# Side-chain substitutions in a minibinder against an AMP-binding enzyme C-terminal domain protein

The target was an AMP-binding enzyme C-terminal domain-containing protein from Candidatus Fonsibacter lacus, possibly just one domain of it. The site combined helices and loops, with hydrophobic side chains beside exposed backbone groups.

Target sequence: MPGVWVHGDLTSKTKHGGVIIHGRSDATLNISGVRIGTGEIYSALDGVAEISGALVIAQPRQGDQRIALFLISTKESQEFADEIKALIRKKTSPRHVPGAIYFVSDLPRTFNGKLAEVAVTDLANKRPVRNLASLANPESLTDIEKWLTTS

Starting binder, 93 residues: GEEEIRRALLRAMARKLNEELGMDLDEDDPYELLPEENQVFAPFTLRGQLYFSLRAIFPHRIDGRDYEVHVNAVGPSDPPEDIEVAIYLEDLN

Predicted structure:
């Protein structure tokens, strides 16, 4: 069951089997010439009770790109990250498996509740993050940037 | 310090609300429609630069319809010259 994130709500709802985030992108990433649907990755996470937020981008790395997955989760261990990678591989394909999983306390959103994947992608590509004022929670970008610069 | 950037954000916010929504706020004292308890003022760091955001949410009637106005002003702490302001209108339920 897809998640619903009410504007101004500080927490995601999770039912048994998970409530997946309203406003998520169904975009196409191009990873080393392979088209990867972000919606397929988000759908693979449906039903994971520990996860209350997810954001996927293409992260530049060493002249190429990898999938980076940011999670709000009650479990933040490497063991859990490995479980998530295995789950995504099983429900989709080896090509959908994130090269990095980062745990964060919050994810950036616009005022209408849409995930700000473009803002995170701009950070990852070292482009200016324009329209910071359009984000309801721009402070969430601080930890995201920290992850993107330390990997 | 923080009081200076907060006042600059408030002034920019009031100016933008006047420009876009026709509100008649006093840019030097906008508290009548933007009471402090309805504001969220928060620091954050991005690319080594300290920023502050000032967010306000309040009801406002425009052309006979009721809206929840969301306004956010964001700018660097020193100098507070490149302040961005965004307004989002949501129909009240």
């Amino acid at each position: 069951m897809p998640g619903v994130w009410v504007h101004g709500d500080l927490t995601s709802k999770t039912k048994h089997g998970g409530v997946i985030i309203h406003g998520r992108s169904d975009a196409t990433l191009n990873i080393s010439g392979v088209r990867i649907g972000t919606g397929e990755i988000y759908s693979a996470l449906d039903g994971v009770a520990e996860i209350s937020g997810a954001l996927v981008i293409a992260q530049p790395r060493q002249g190429d790109q990898r999938i980076a997955l940011f999670l709000i989760s009650t479990k933040e261990s490497q063991e859990f990250a490995d479980e998530i990678k295995a789950l995504i591989r099983k429900k989709t394909s080896p090509r959908h498996v994130p090269g990095a999983i980062y745990f964060v306390s919050d994810l950036p959103r616009t005022f209408n509740g849409k995930l700000a994947e473009v803002a995170v992608t701009d950070l990852a590509n070292k482009r200016p993050v324009r329209n910071l004022a359009s984000l309801a929670n721009p402070e969430s970008l601080t930890d995201i940037e920290k992850w993107l610069t330390t990997s | 310090g923080e009081e200076e950037i907060r006042r600059a954000l408030l002034r920019a916010m009031a100016r933008k609300l006047n420009e876009e929504l026709g509100m008649d706020l006093d840019e030097d004292d906008p508290y009548e429609l933007l009471p402090e308890e309805n504001q969220v003022f928060a620091p954050f760091t991005l690319r080594g630069q300290l920023y502050f955001s000032l967010r306000a949410i309040f009801p406002h009637r425009i052309d006979g319809r009721d809206y929840e106005v969301h306004v956010n002003a964001v700018g660097p702490s020193d100098p507070p010259e490149d302040i961005e302001v965004a307004i989002y209108l949501e129909d009240l339920n």

All structures and binding outcomes here were computed, and none was measured. Each candidate was built from and compared with the baseline, the best design up to that point.

## Candidate 1: phenylalanine 44 to tyrosine

Phe44, on the binder's first strand, rested against target Pro138 and Glu139. With tyrosine there, predicted affinity decreased sharply. No reliable binding arrangement emerged, so contacts could not explain the loss, though burying the added hydroxyl may have been costly.

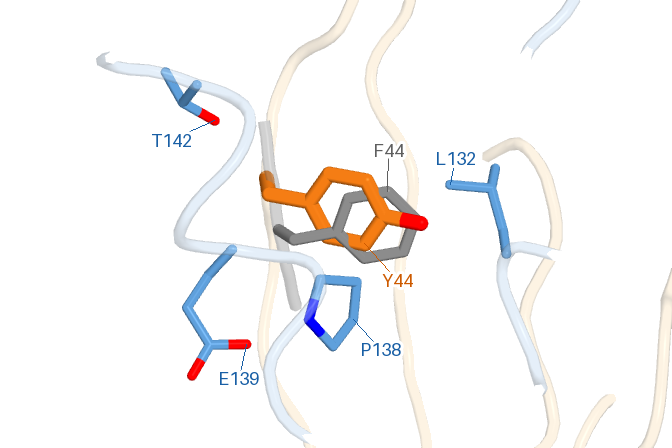
Phenylalanine 44 to tyrosine near target Leu132, Pro138, Glu139 and Thr142, with the old side chain gray, the new one orange and target residues blue. Dashes in these pictures mark polar contacts in a single prediction; the text goes by what most predictions agree on, which may be fewer bonds.

## Candidate 2: leucine 46 to methionine, arginine 55 to tyrosine

Leu46, on strand 1, nestled among target Leu123, Leu132, Leu141 and Glu145. Arg55, on strand 2, formed a salt bridge with target Glu139 and hydrogen-bonded to the Ala136 backbone. This pair underperformed in silico.

The binder shifted, with Met46 reaching target Val129 but leaving Leu141 and Glu145, while Tyr55 traded the polar bonds for contact with target Phe111. Either substitution could have been responsible.

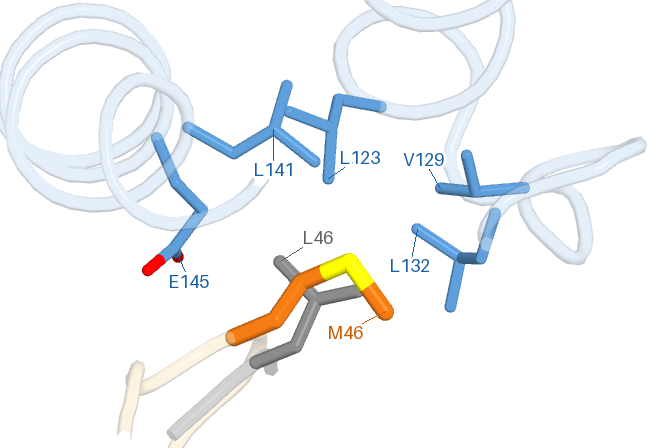
Leucine 46 to methionine among target Leu123, Val129, Leu132, Leu141 and Glu145.

## Candidate 3: leucine 46 to methionine, valine 85 to alanine

Methionine again replaced Leu46 in the target's leucine cluster, now alongside a substitution at Val85, a strand 4 residue that only grazed target Ala133. The modelled interaction got weaker.

Ala85 remained peripheral, and Met46 again lost target Leu141 and Glu145. The repetition suggested that unbranched methionine fitted less well than leucine, although it was never tested alone.

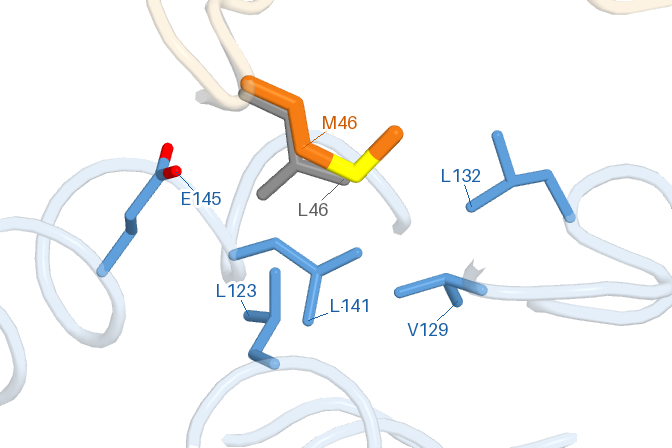
Leucine 46 to methionine near target Leu123, Leu132 and Leu141, with the old binder overlaid on the new pose.

## Candidate 4: glutamate 90 to valine

Glu90, on strand 4, lay at the edge of target His7. Valine left predicted affinity about the same. It sat more closely against His7, but binder His70 and Asn72 lost contact with target Phe111, so gains and losses may have cancelled.

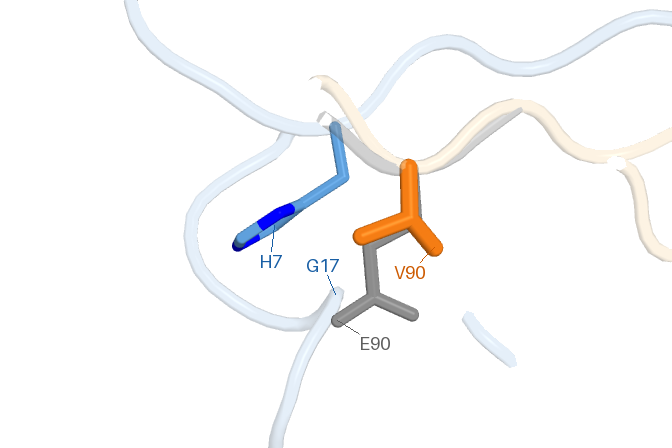
Glutamate 90 to valine near target His7 and Gly17, with the old binder overlaid on the new pose.

## Candidate 5: proline 43 to methionine, glutamate 84 to leucine

Pro43, on strand 1, brushed target Glu139. Glu84, on strand 4, touched target Asn131 and hydrogen-bonded to the Leu132 and Ala133 backbone. The calculation showed no clear preference.

Met43 found no lasting partner and Leu84 lost the hydrogen bonds, while binder Ala42 gained contact with target Glu139. Those bonds may have offered little advantage over bonds to water.

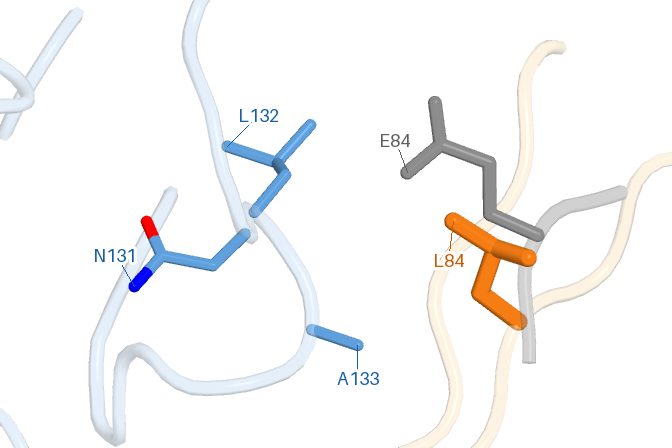
Glutamate 84 to leucine beside target Asn131, Leu132 and Ala133.

## Candidate 6: serine 53 to asparagine

Ser53, on strand 2, scarcely reached target Pro138 and Glu139. Asparagine performed about equally in silico. It settled against Pro138, apparently too small a gain to matter.

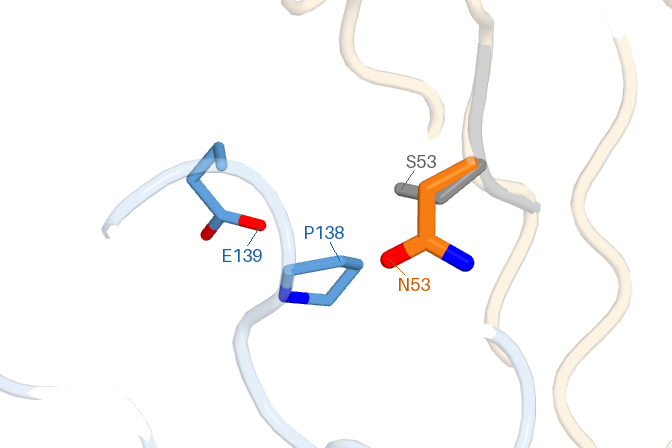
Serine 53 to asparagine near target Pro138 and Glu139, with the old binder overlaid on the new pose.

## Candidate 7: leucine 46 to tryptophan, alanine 86 to leucine

Leu46 occupied the leucine cluster, and Ala86, on strand 4, touched target Ala133. Enlarging both was disfavored by the calculation.

Leu86 added contact with target Ser134, but Trp46 lost Leu132. Binder Thr45 and Arg47 also lost hydrogen bonds to target Thr142 and Arg127, although Arg47 gained a salt bridge to Glu145. The bulky indole may have displaced its neighbours, but its effect was not isolated.

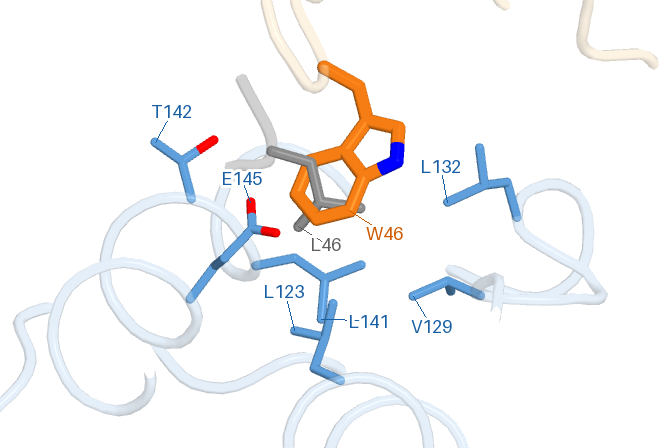
Leucine 46 to tryptophan among target Leu123, Leu132, Leu141, Thr142 and Glu145.

## Candidate 8: asparagine 72 to glutamine, glutamate 81 to aspartate

Asn72, on strand 3, lay against target Phe111 and Ala133 and hydrogen-bonded to the Ala133 and Leu135 backbone. Glu81, in a binder loop, had no consistent target partner. Predicted affinity increased, and this candidate replaced the starting design as the baseline.

Gln72 kept the same partners and Asp81 stayed off the interface, so the contacts did not explain the gain. The longer amide possibly reached the backbone with better geometry.

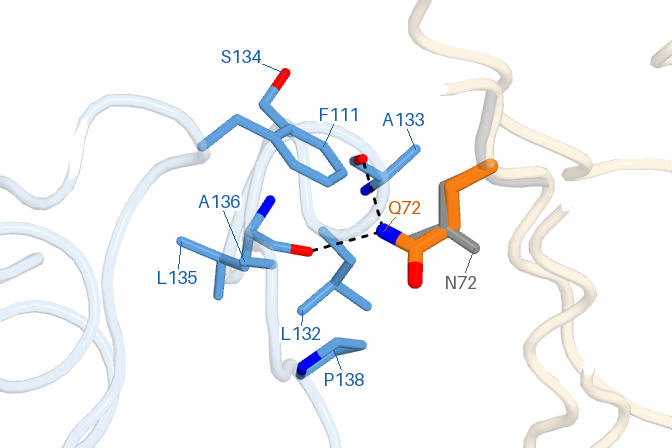
Asparagine 72 to glutamine near target Phe111, Ala133 and Leu135, with the old binder overlaid on the new pose.

## Candidate 9: leucine 46 to asparagine, isoleucine 87 to valine

In the new baseline, Leu46 still filled the cluster, while Ile87, on strand 4, touched target Val4 and paired its backbone with Gly3 and Trp5. The modelled interface deteriorated severely.

Asn46 only skimmed the cluster, whereas Val87 kept all but the Gly3 bond. Putting a polar amide among leucines was the likelier cause.

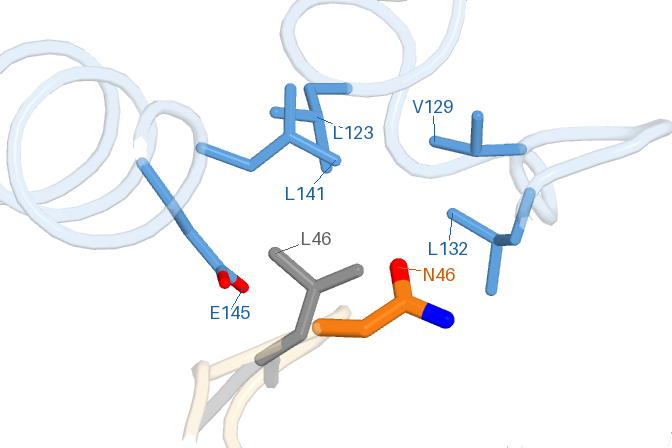
Leucine 46 to asparagine among target Leu123, Val129, Leu132, Leu141 and Glu145.

## Candidate 10: histidine 70 to threonine, tyrosine 88 to histidine

His70, on strand 3, had no stable target contact in this baseline. Tyr88, on strand 4, touched target Trp5, His7 and Phe111 and hydrogen-bonded to His7. The candidate outperformed the baseline in silico, and both substitutions were carried forward.

Thr70 and His88 both met target Phe111, although contacts with Trp5 through His7 were lost. The smaller pair may have accommodated the Phe111 ring better, but neither could be credited alone.

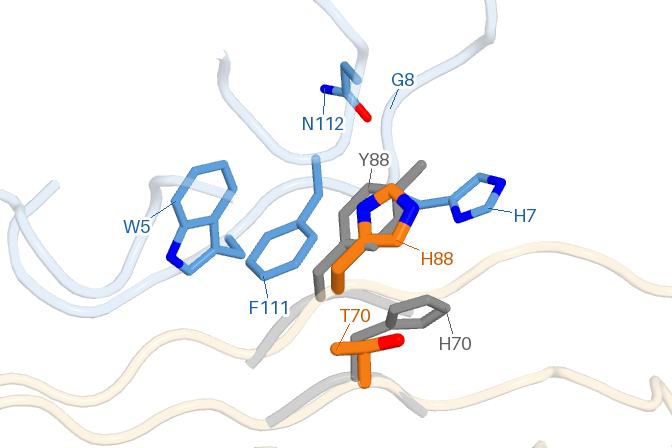
Histidine 70 to threonine and tyrosine 88 to histidine near target Trp5, His7, Phe111 and Asn112.

## Candidate 11: phenylalanine 44 to tryptophan, glutamine 72 to tryptophan

Phe44 covered target Pro138 and Glu139, while Gln72 touched target Phe111 and bonded to the Ala133 and Leu135 backbone. With two tryptophans, the modelled interaction got much weaker.

Trp72 touched Phe111 and Ala136 but lost the hydrogen bonds. Trp44 reached target Leu132, which binder Leu46 no longer contacted. Both lost bonding and crowding were plausible causes.

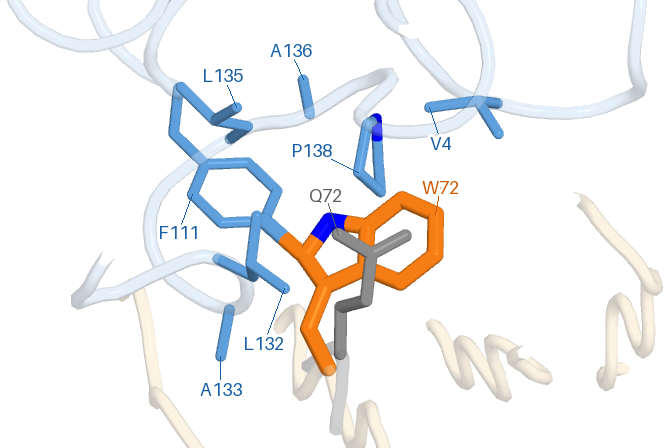
Glutamine 72 to tryptophan near target Phe111, Ala133, Leu135 and Ala136.

## Candidate 12: arginine 47 to glutamine

Arg47, in a binder loop, leaned on target Lys126 and Arg127 and hydrogen-bonded to the Asp122 and Arg127 backbone. Its own backbone bonded to target Glu145. Glutamine was favored by the calculation and joined the baseline.

Gln47 kept the Arg127 and Glu145 bonds, exchanged the Asp122 bond for one to the Val129 backbone, and touched Leu123. A neutral amide probably suited this loop because it can both donate and accept hydrogen bonds without adding positive charge beside lysine and arginine.

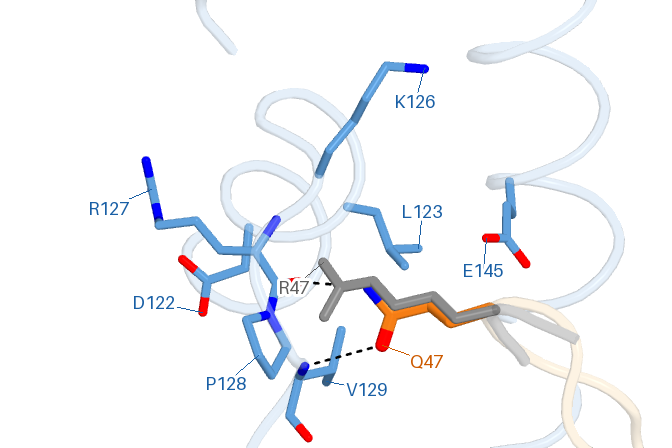
Arginine 47 to glutamine near target Leu123, Lys126, Arg127, Val129 and Glu145.

## Candidate 13: glutamine 72 to asparagine

Gln72, still against target Phe111 and bonded to Ala133 and Leu135, reverted to the starting residue. Predicted affinity decreased, so glutamine stayed.

Asn72 retained those contacts, though binder Arg55 lost touch with Phe111. This single substitution showed that glutamine itself helped the prediction, perhaps through its extra reach.

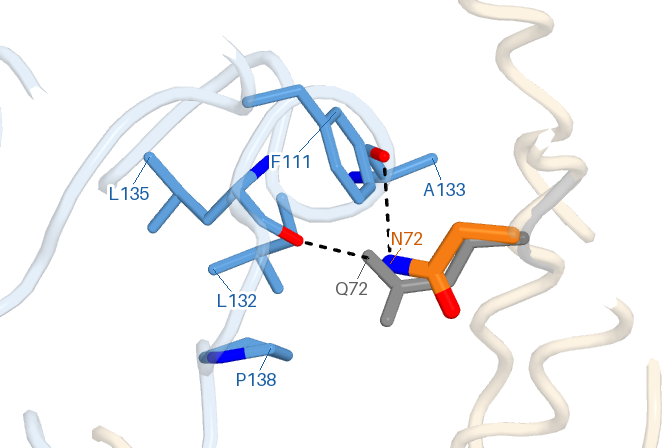
Glutamine 72 to asparagine near target Phe111, Ala133 and Leu135, with the old binder overlaid on the new pose.

## Candidate 14: aspartate 78 to serine

Asp78, in a binder loop, made no persistent target contact. The modelled interaction was essentially unchanged, and the substitution was not kept. Ser78 also stayed clear of the target, which likely explained the result.

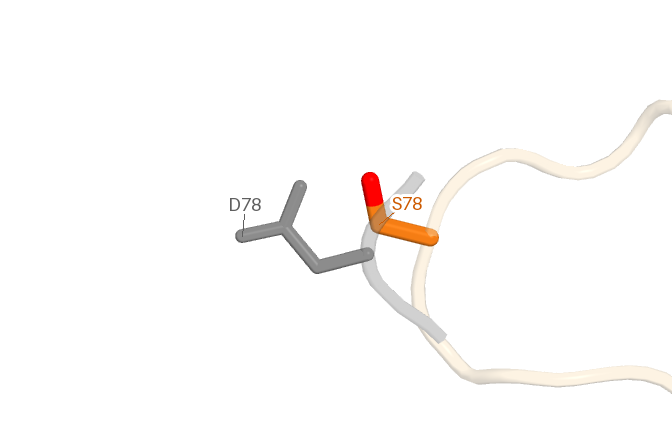
Aspartate 78 to serine, with no target residue near enough to draw.

## Candidate 15: isoleucine 57 to serine

Ile57, on strand 2, lacked a regular target partner. Predicted affinity held about level, leaving the baseline in place. Ser57 gained no partner either, suggesting that this position contributed little to the interface.

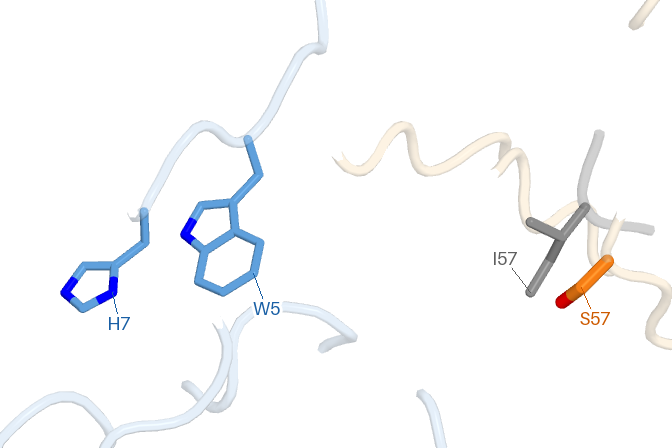
Isoleucine 57 to serine with target Trp5 and His7.

## The resulting design and what the predictions favor

Candidate 12 was the best overall and far outperformed the start in silico. It carried arginine 47 to glutamine, histidine 70 to threonine, asparagine 72 to glutamine, glutamate 81 to aspartate and tyrosine 88 to histidine.

Final binder: GEEEIRRALLRAMARKLNEELGMDLDEDDPYELLPEENQVFAPFTLQGQLYFSLRAIFPHRIDGRDYEVTVQAVGPSDPPDDIEVAIHLEDLN

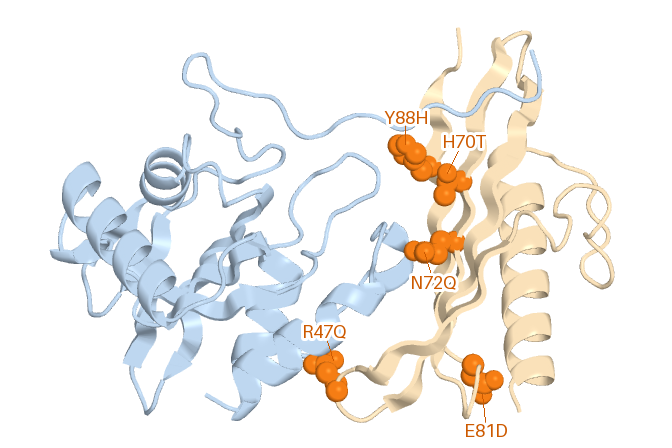
The final complex, with the target pale blue, the binder pale orange and side chains that differ from the start as orange spheres.

The predictions favored closely fitting hydrophobic anchors on the binder: Phe44 against target Pro138 and Glu139, and Leu46 among target Leu123, Val129, Leu132 and Leu141. Around these, they favored glutamines at binder positions 47 and 72 to hydrogen-bond with exposed target backbone, and the compact pairing of Thr70 and His88 against target Phe111.

The substitutions to avoid, by these calculations, were tyrosine at binder position 44 and the shorter asparagine at 72. Methionine, tryptophan or asparagine at 46 and tryptophan at 44 and 72 also appeared only in disfavored candidates, though always as part of a pair. The substitutions tried at binder positions 43, 53, 57, 78, 84 and 90 made little predicted difference.